A binder for this site on the [ribosomal protein bS18]-alanine N-acetyltransferase from Desulfuromonadales had to deal with mixed chemistry. Aromatic and aliphatic side chains lay among glutamates and arginines, across helices, strands and loops, so covering the nonpolar surface also meant accommodating the charges beside it.

Target sequence: MPDCHTIRQMTPEDLEAVLALESTCYRQPWSRELFLRELENPHAEIDLLWIGNRLAGFLCSWMIGPELEIHNVATSPELRRGGVGSSLLRHVLSRGRSRGLERAFLEVRKGNLAAIALYRAFGFSTVAVRTGYYQDGEDALIMELHEADAPE

Starting minibinder, 72 residues: MSEETIENAKYLLARYPNAELEVFDDYVEITLYRRGNPDAEPPVSEIADPEELYEWLKDYTGSEEKAALVLE

The predicted pose of the binder on its target:
């Protein structure tokens, strides 16, 4: 049988699953308090992708006016086949378009070649480099997608 | 500066890995790390009042709506 998956927004009941996945994906994971505060921010949405009852990934974003800012895209290490991140990103961009999206942007570690390739496939391009941006000294790429230039 | 204002600034800055906020008795310090030049000390801003914090965040983020998270 093909795996069923669903995407829905986070609620406080999902907090433990989100914290567990966050800790496997990031060296300095966001705290419980920070995730709860994000749920209170009307600009913020956290979209969860579930395969059955397993959390396969999540995407944290802010939408302020016509601009979408993607902060986190986390995927389960066991499920990194390129499909989870793509599904989440497609979902969030589609919702942004229904709300008048004109521009999306994100910051990504220069060495995260897989994520950069994913974003390029969705029409993001690098517009700037921030040298030494991360605390370990790694550069960030600033990538943008403009709705007029986005592939269908 | 109120405790709520400081917590809102920390919340905003959590998504900016090059910025750290440290709380002192009468002010906060925001350090901007730039590791591409090992000979340079990171710039530090001392901020004592909420209007100054708002303006700093507006300049740093380029967004009045983000900076408004710290307004009381």
């Amino acid at each position: 049988m093909p795996d069923c998956h669903t995407i829905r927004q986070m609620t406080p009941e999902d907090l433990e699953a989100v914290l567990a996945l966050e800790s496997t994906c990031y060296r300095q994971p966001w705290s419980r308090e920070l995730f709860l505060r994000e749920l209170e921010n009307p600009h913020a949405e956290i979209d969860l992708l579930w395969i059955g009852n397993r959390l396969a990934g999540f995407l944290c974003s802010w939408m302020i006016g016509p601009e979408l800012e993607i902060h986190n895209v986390a995927t389960s290490p066991e499920l990194r086949r390129g499909g989870v991140g793509s599904s989440l990103l497609r979902h969030v961009l589609s919702r942004g378009r229904s709300r008048g999206l004109e521009r999306a942007f994100l910051e990504v570690r220069k060495g995260n070649l897989a994520a950069i390739a994913l974003y390029r496939a969705f029409g993001f391009s690098t517009v700037a480099v921030r040298t030494g941006y991360y605390q370990d000294g790694e550069d960030a790429l600033i990538m943008e997608l403009h709705e007029a230039d986005a592939p269908e | 500066m109120s405790e709520e204002t400081i917590e809102n600034a920390k919340y905003l800055l959590a998504r900016y890995p090059n910025a750290e906020l440290e709380v002192f008795d009468d002010y906060v310090e925001i350090t901007l790390y730039r590791r591409g030049n090992p000979d340079a000390e990171p710039p530090v801003s001392e901020i004592a009042d909420p209007e100054e914090l708002y303006e700093w965040l507006k300049d740093y983020t380029g967004s009045e709506e983000k900076a408004a998270l710290v307004l009381e």

Every structure here was predicted, and every binding outcome was inferred from those predictions rather than measured.

In the starting model, Y11 on the binder's first helix lay against target L34, R37 and W62 and hydrogen-bonded to E38 and N41. The binder's loops met the target loop around Y133, and its third helix rested on target W62 and I64.

## Trial 1: R15T

In this binder, R15T was predicted to reduce binding. The arginine, just past the first helix, had touched target W30 and W62, hydrogen-bonded to H71 and formed a salt bridge with E38. Threonine still reached W30 and H71 but made neither polar interaction, probably for lack of length and charge. The starting design remained the current lead.

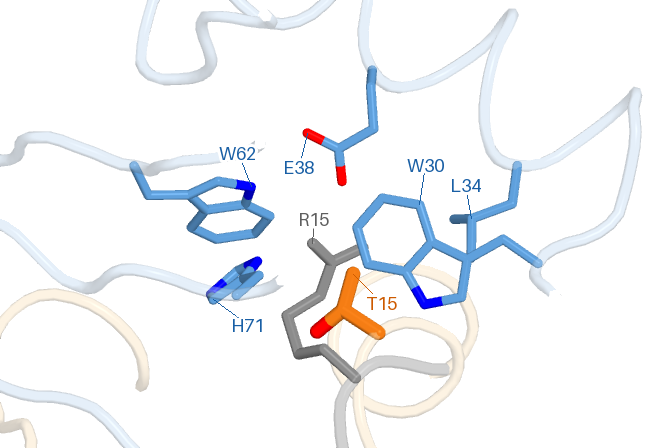
R15T beside target W30, E38, W62 and H71, with the old side chain gray, the new one orange and target residues blue. Each close-up shows one of several predicted models, with close polar atoms joined by dashes; the description keeps to bonds found in a majority of the models.

## Trial 2: L12I, R34D, E65Q and K66H

In the variant combining L12I, R34D, E65Q and K66H, the predicted interaction with the target was strengthened. On the third helix, Q65 extended its contact from target I64 to P66 and E67, while H66 stayed on W62 and exchanged lysine's salt bridge with E69 for a hydrogen bond. In the first helix, I12 met target W62 as leucine had. Loop residue D34 settled against target T131, whereas arginine had only grazed G132. No single replacement could be credited, and all four entered the current lead.

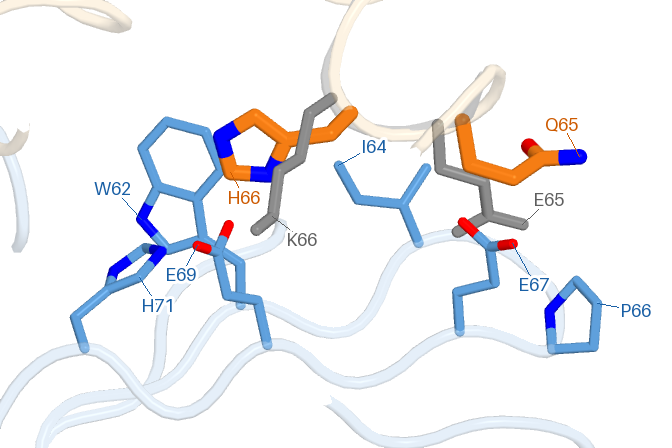
K66H and E65Q near target W62, I64, P66, E67 and E69, with the old binder superimposed on the new pose.

## Trial 3: Q65E

For Q65E, the computed change in binding was a large decrease. The restored glutamate kept target I64 but lost P66 and E67, and the binder's loops lost packing against target Y133 and Y134. Repulsion from E67 may have contributed in this particular sequence background. The current lead kept Q65.

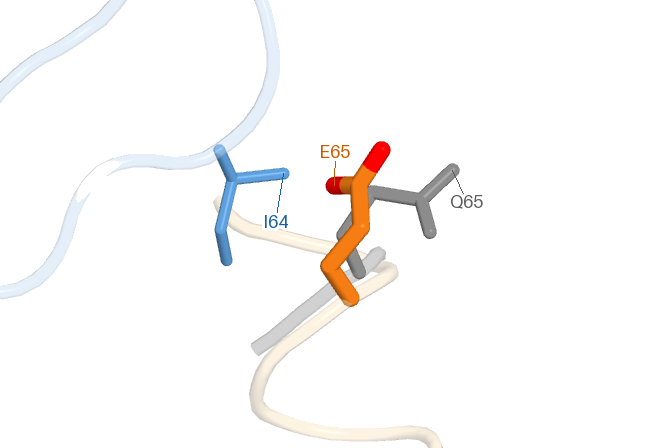
Q65E beside target I64, with the old binder superimposed on the new pose.

## Trial 4: I12M

With I12M made, the binder was expected to bind the target better. Both side chains lay against target W62 from the first helix, so no new partner explained the gain. Flexible, unbranched methionine may simply have fitted the indole ring more closely. M12 was carried forward.

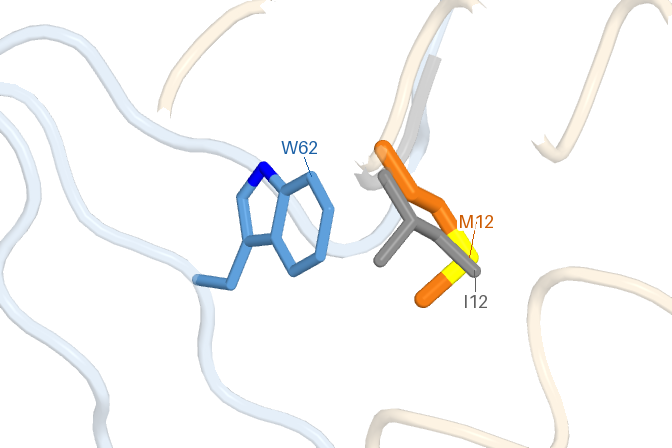
I12M beside target W62.

## Trial 5: L69F

The modeled complex suggested that L69F tightened binding relative to the current lead. This third-helix leucine had by then been touching target H43, W62 and I64. Phenylalanine kept the two aromatic partners and gave up I64, while binder E72 also came against H43. Favorable packing between rings was a plausible cause, and the gain came even though binder R15 lost its salt bridge to target E38. F69 joined the current lead.

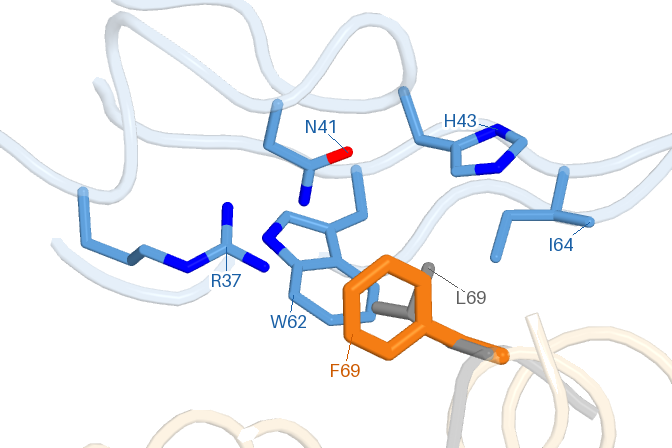
L69F among target R37, N41, H43, W62 and I64.

## Trial 6: Y60W

When Y60W was made, predicted binding stayed about where it was. Either ring at this second-helix position lay against target R130, and the hydrogen bond from the binder's backbone to that arginine persisted. The larger ring apparently added little, and Y60 was retained.

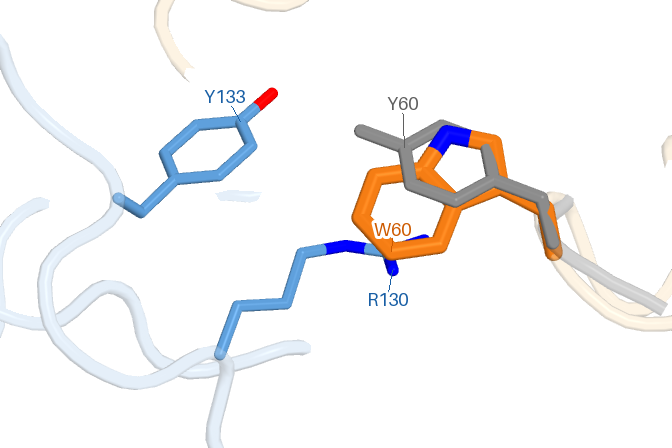
Y60W near target R130 and Y133.

## Trial 7: Y16R, D34H, Y60D and Q65I

In this binder, Y16R, D34H, Y60D and Q65I together reduced predicted binding sharply. In the current lead, Y16 hydrogen-bonded to target E69, D34 met T131, Y60 held R130, and Q65 lay along I64, P66 and E67. The variant could not be placed reliably on the target, so its contacts were unknown and the loss could not be assigned to any one replacement. None was kept.

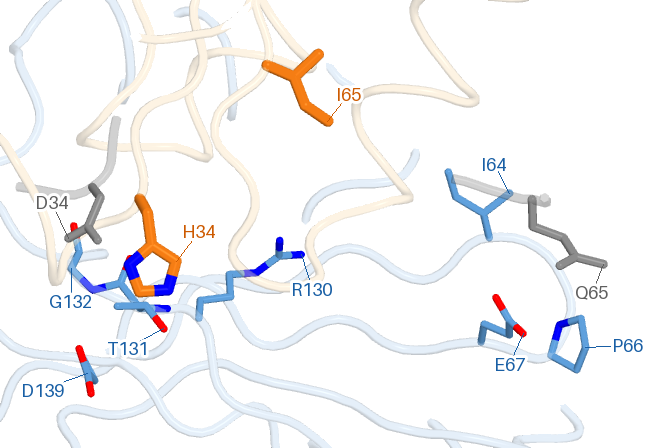
Q65I and D34H near target I64, P66, E67, T131 and G132, with the variant superimposed on the earlier design's pose.

## Trial 8: S63A

In the S63A variant, the modeled interaction was greatly weakened. Serine, in the loop leading into the third helix, had hydrogen-bonded to target E67 and touched F105. Alanine made no consistent contact, and the binder adopted a different pose. Since the replacement removed only a hydroxyl, that group probably helped to position the binder. S63 stayed.

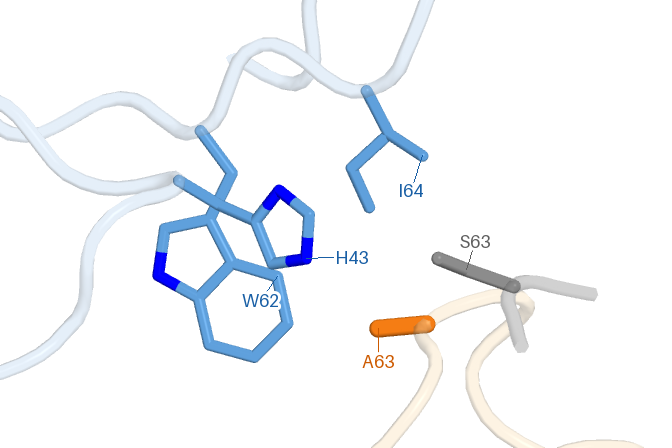
S63A with target H43, W62 and I64, the old binder superimposed on the new pose.

## Trial 9: T61E

The predicted effect of T61E was a large decrease in binding. Threonine, on the second helix, had only brushed target R103, F105 and R130, yet the glutamate variant had no dependable placement. Those light contacts did not explain so large a loss, though nearby arginines were evidently no guarantee that an acid would fit. The current lead kept T61.

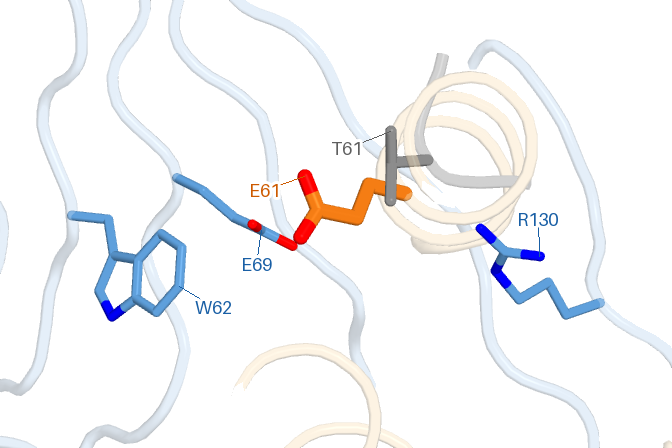
T61E with target W62, E69 and R130, the variant superimposed on the earlier design's pose.

## Trial 10: F69I

With F69I made, the binder was expected to bind worse. Isoleucine still touched target H43 and W62 and added I64, and polar contacts to target R37 and E38 returned elsewhere. Phenylalanine had now outperformed both leucine and isoleucine, suggesting that a broad aromatic face mattered more here than reaching extra neighbors. F69 was retained.

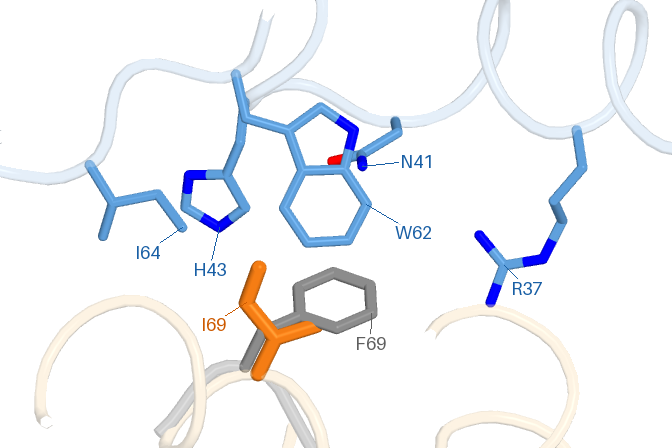
F69I among target R37, N41, H43, W62 and I64.

## Trial 11: Y60E

The modeled complex suggested that Y60E loosened binding relative to the current lead. Glutamate preserved the backbone hydrogen bond to target R130 but lost the packing against it and formed no salt bridge in return. Together with the tolerance of tryptophan, this implied that R130 was better served by a ring than by an opposite charge. Y60 stayed.

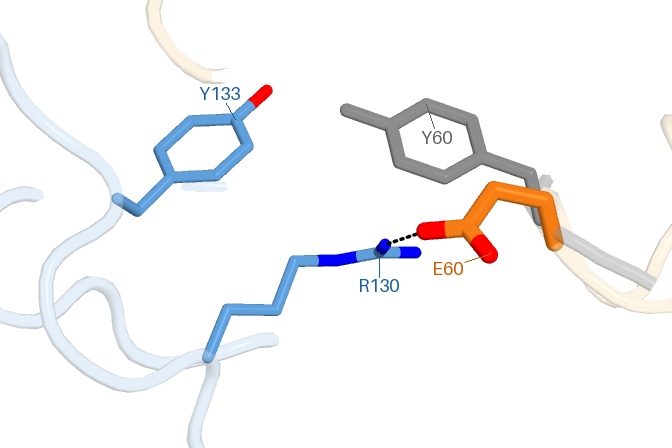
Y60E near target R130 and Y133.

## Trial 12: N18L

When N18L was made, predicted binding went down steeply. The loop asparagine had rested against target Y133, whereas leucine met Q135 instead. Binder D34 and R35 also lost their respective contacts with target T131 and Y134. The small polar residue may have kept these loops aligned, and it remained in the current lead.

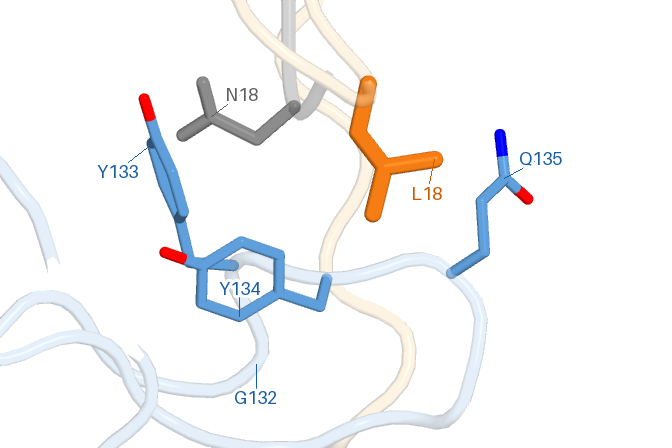
N18L beside target G132, Y133, Y134 and Q135.

## Trial 13: Y16H

In this binder, Y16H boosted predicted binding. Tyrosine, in the loop after the first helix, had hydrogen-bonded to target E69. Histidine instead lay against target Y133 and hydrogen-bonded to it, while binder R35 gained packing with G132. The smaller polar ring seemed to seat the binder better on this target loop, and H16 was carried forward.

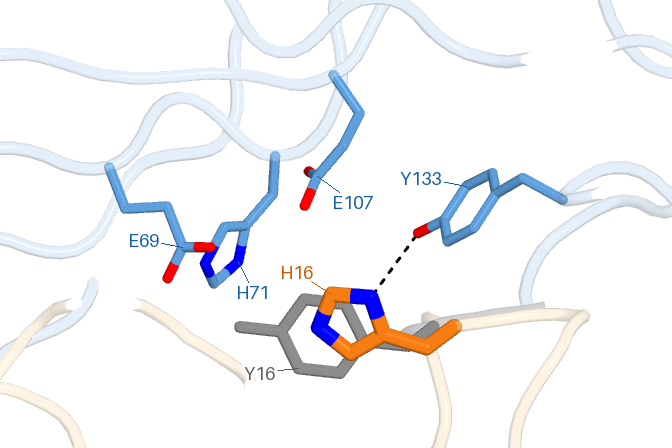
Y16H among target E69, H71, E107 and Y133.

## Trial 14: D34R, Q65R, H66K and E72Q

In the variant combining D34R, Q65R, H66K and E72Q, the computed interaction was much weakened. Binder H66 had by then been touching target W62, I64, E67, E69 and F105; lysine kept only W62 and E69, albeit with a salt bridge to the latter. R65 lost target E67, and the terminal Q72 gave up glutamate's hydrogen bond to H43, scarcely reaching that residue. R34 still met target T131. Poorer packing around the third helix was a plausible cause, but the replacements were not separated, and none was adopted.

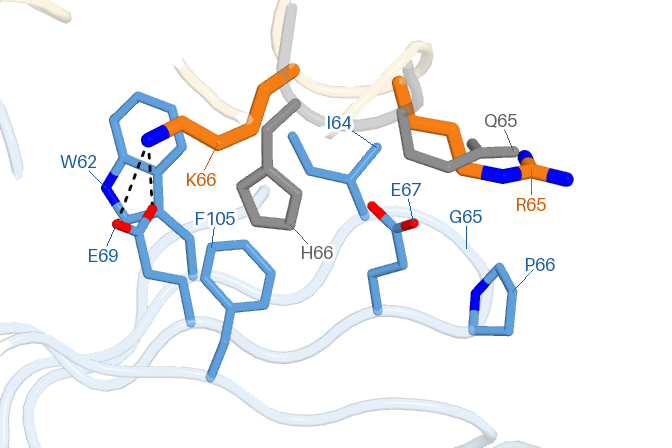
H66K and Q65R near target W62, I64, P66, E67, E69 and F105.

## Trial 15: R35N

For R35N, the computed change in binding was essentially none. This loop position kept its backbone-to-backbone hydrogen bond with target G132 and its packing against Y134 and Q135. Asparagine added hydrogen bonds to the target backbone from G132 to Y134, while binder N18 lost its backbone bond to Y133. Gains and losses may have offset each other, and the current lead kept R35.

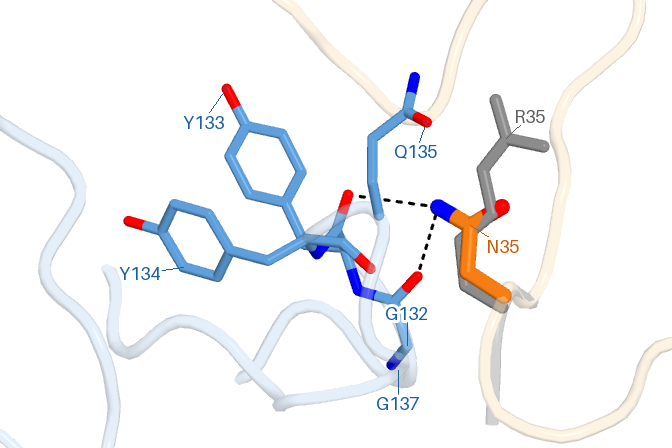
R35N beside target G132, Y133, Y134, Q135 and G137.

## Trial 16: S63V

With S63V made, the binder was expected to bind far worse. Valine could not supply serine's side-chain hydrogen bond to target E67, and no reliable binding arrangement emerged. Both a smaller and a bulkier nonpolar residue had now fared badly, which pointed to the hydroxyl more than to size. S63 was kept.

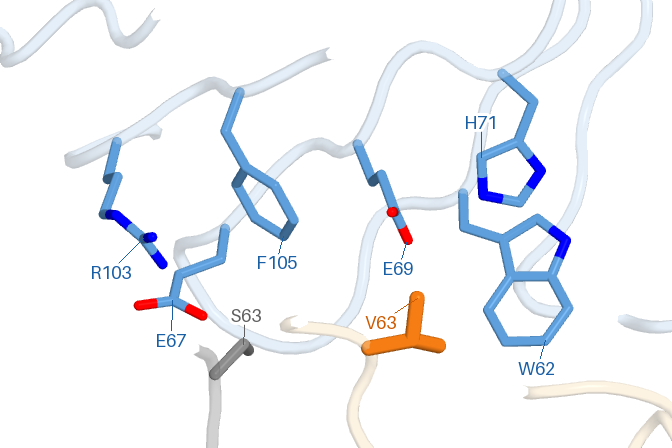
S63V near target E67, E69, R103 and F105, with the variant superimposed on the earlier design's pose.

## Trial 17: Q65E

The modeled complex suggested that Q65E, this time, left binding about unchanged from the current lead. Glutamate retained glutamine's contacts with target I64, P66 and E67, as it had not in trial 3. The binder had since acquired M12, F69 and H16, which together may have steadied the pose enough to tolerate the charge. The earlier penalty therefore appeared to depend on context. Q65 stayed.

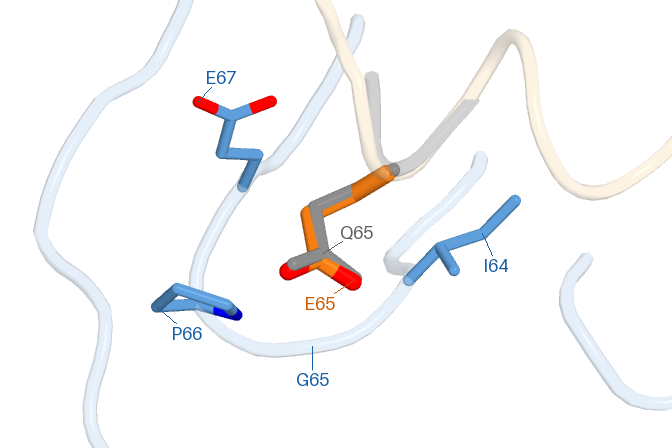
Q65E beside target I64, G65, P66 and E67.

## Trial 18: K10E

When K10E was made, predicted binding held roughly steady. Neither residue at this first-helix position made lasting contact with the target, which probably explained why reversing the charge mattered so little. The replacement was not carried forward.

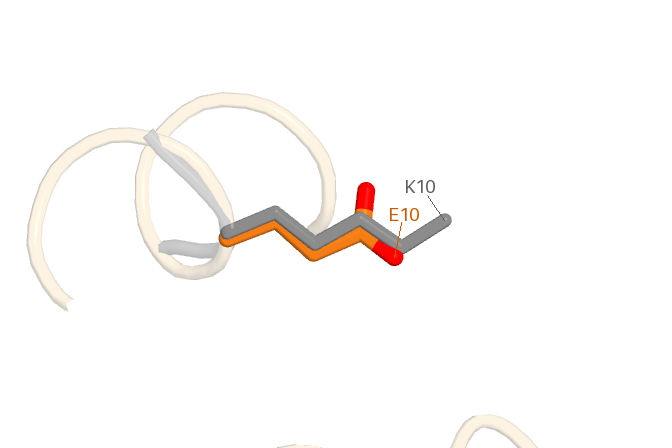
K10E, with no target residue near enough to be drawn.

## The resulting design

The best design overall was the one reached in trial 13, predicted to bind far better than the start and modeled with a confident interface. It differed from the start by L12M, Y16H, R34D, E65Q, K66H and L69F.

Final sequence: MSEETIENAKYMLARHPNAELEVFDDYVEITLYDRGNPDAEPPVSEIADPEELYEWLKDYTGSEQHAAFVLE

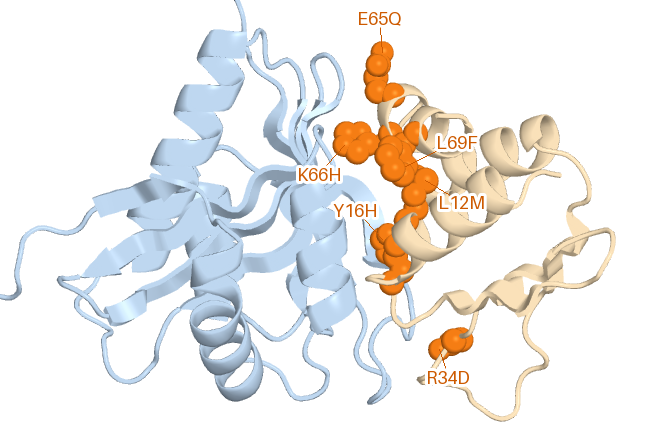
The whole final complex, with the target pale blue, the binder pale orange and side chains that differ from the start shown as orange spheres.

## What the predictions favored

Around target W62, the predictions favored methionine at binder position 12 and an aromatic ring at 69 that also reached target H43. Binder H66 and Q65 covered the adjoining surface, although histidine's contribution was never isolated and neutral glutamine outperformed glutamate in only one background. Binder Y11 remained bound along the target's L34 to N41 stretch but was never varied.

Along the target's R130 to Q135 segment, the preferred binder residues were an aromatic at 60, histidine at 16 and asparagine at 18. Position 35 bonded through its backbone and accepted either arginine or asparagine. Facing the target's glutamates, the models favored a long, positive arginine at binder position 15 and, especially, the serine hydroxyl at 63.

The replacements to avoid, on these predictions, were nonpolar residues at binder positions 18 and 63, glutamate at 60 or 61, a short neutral residue at 15 and an aliphatic one at 69. Close packing and well-placed hydrogen bonds generally seemed to suit this target better than charges added merely because an opposite charge lay nearby.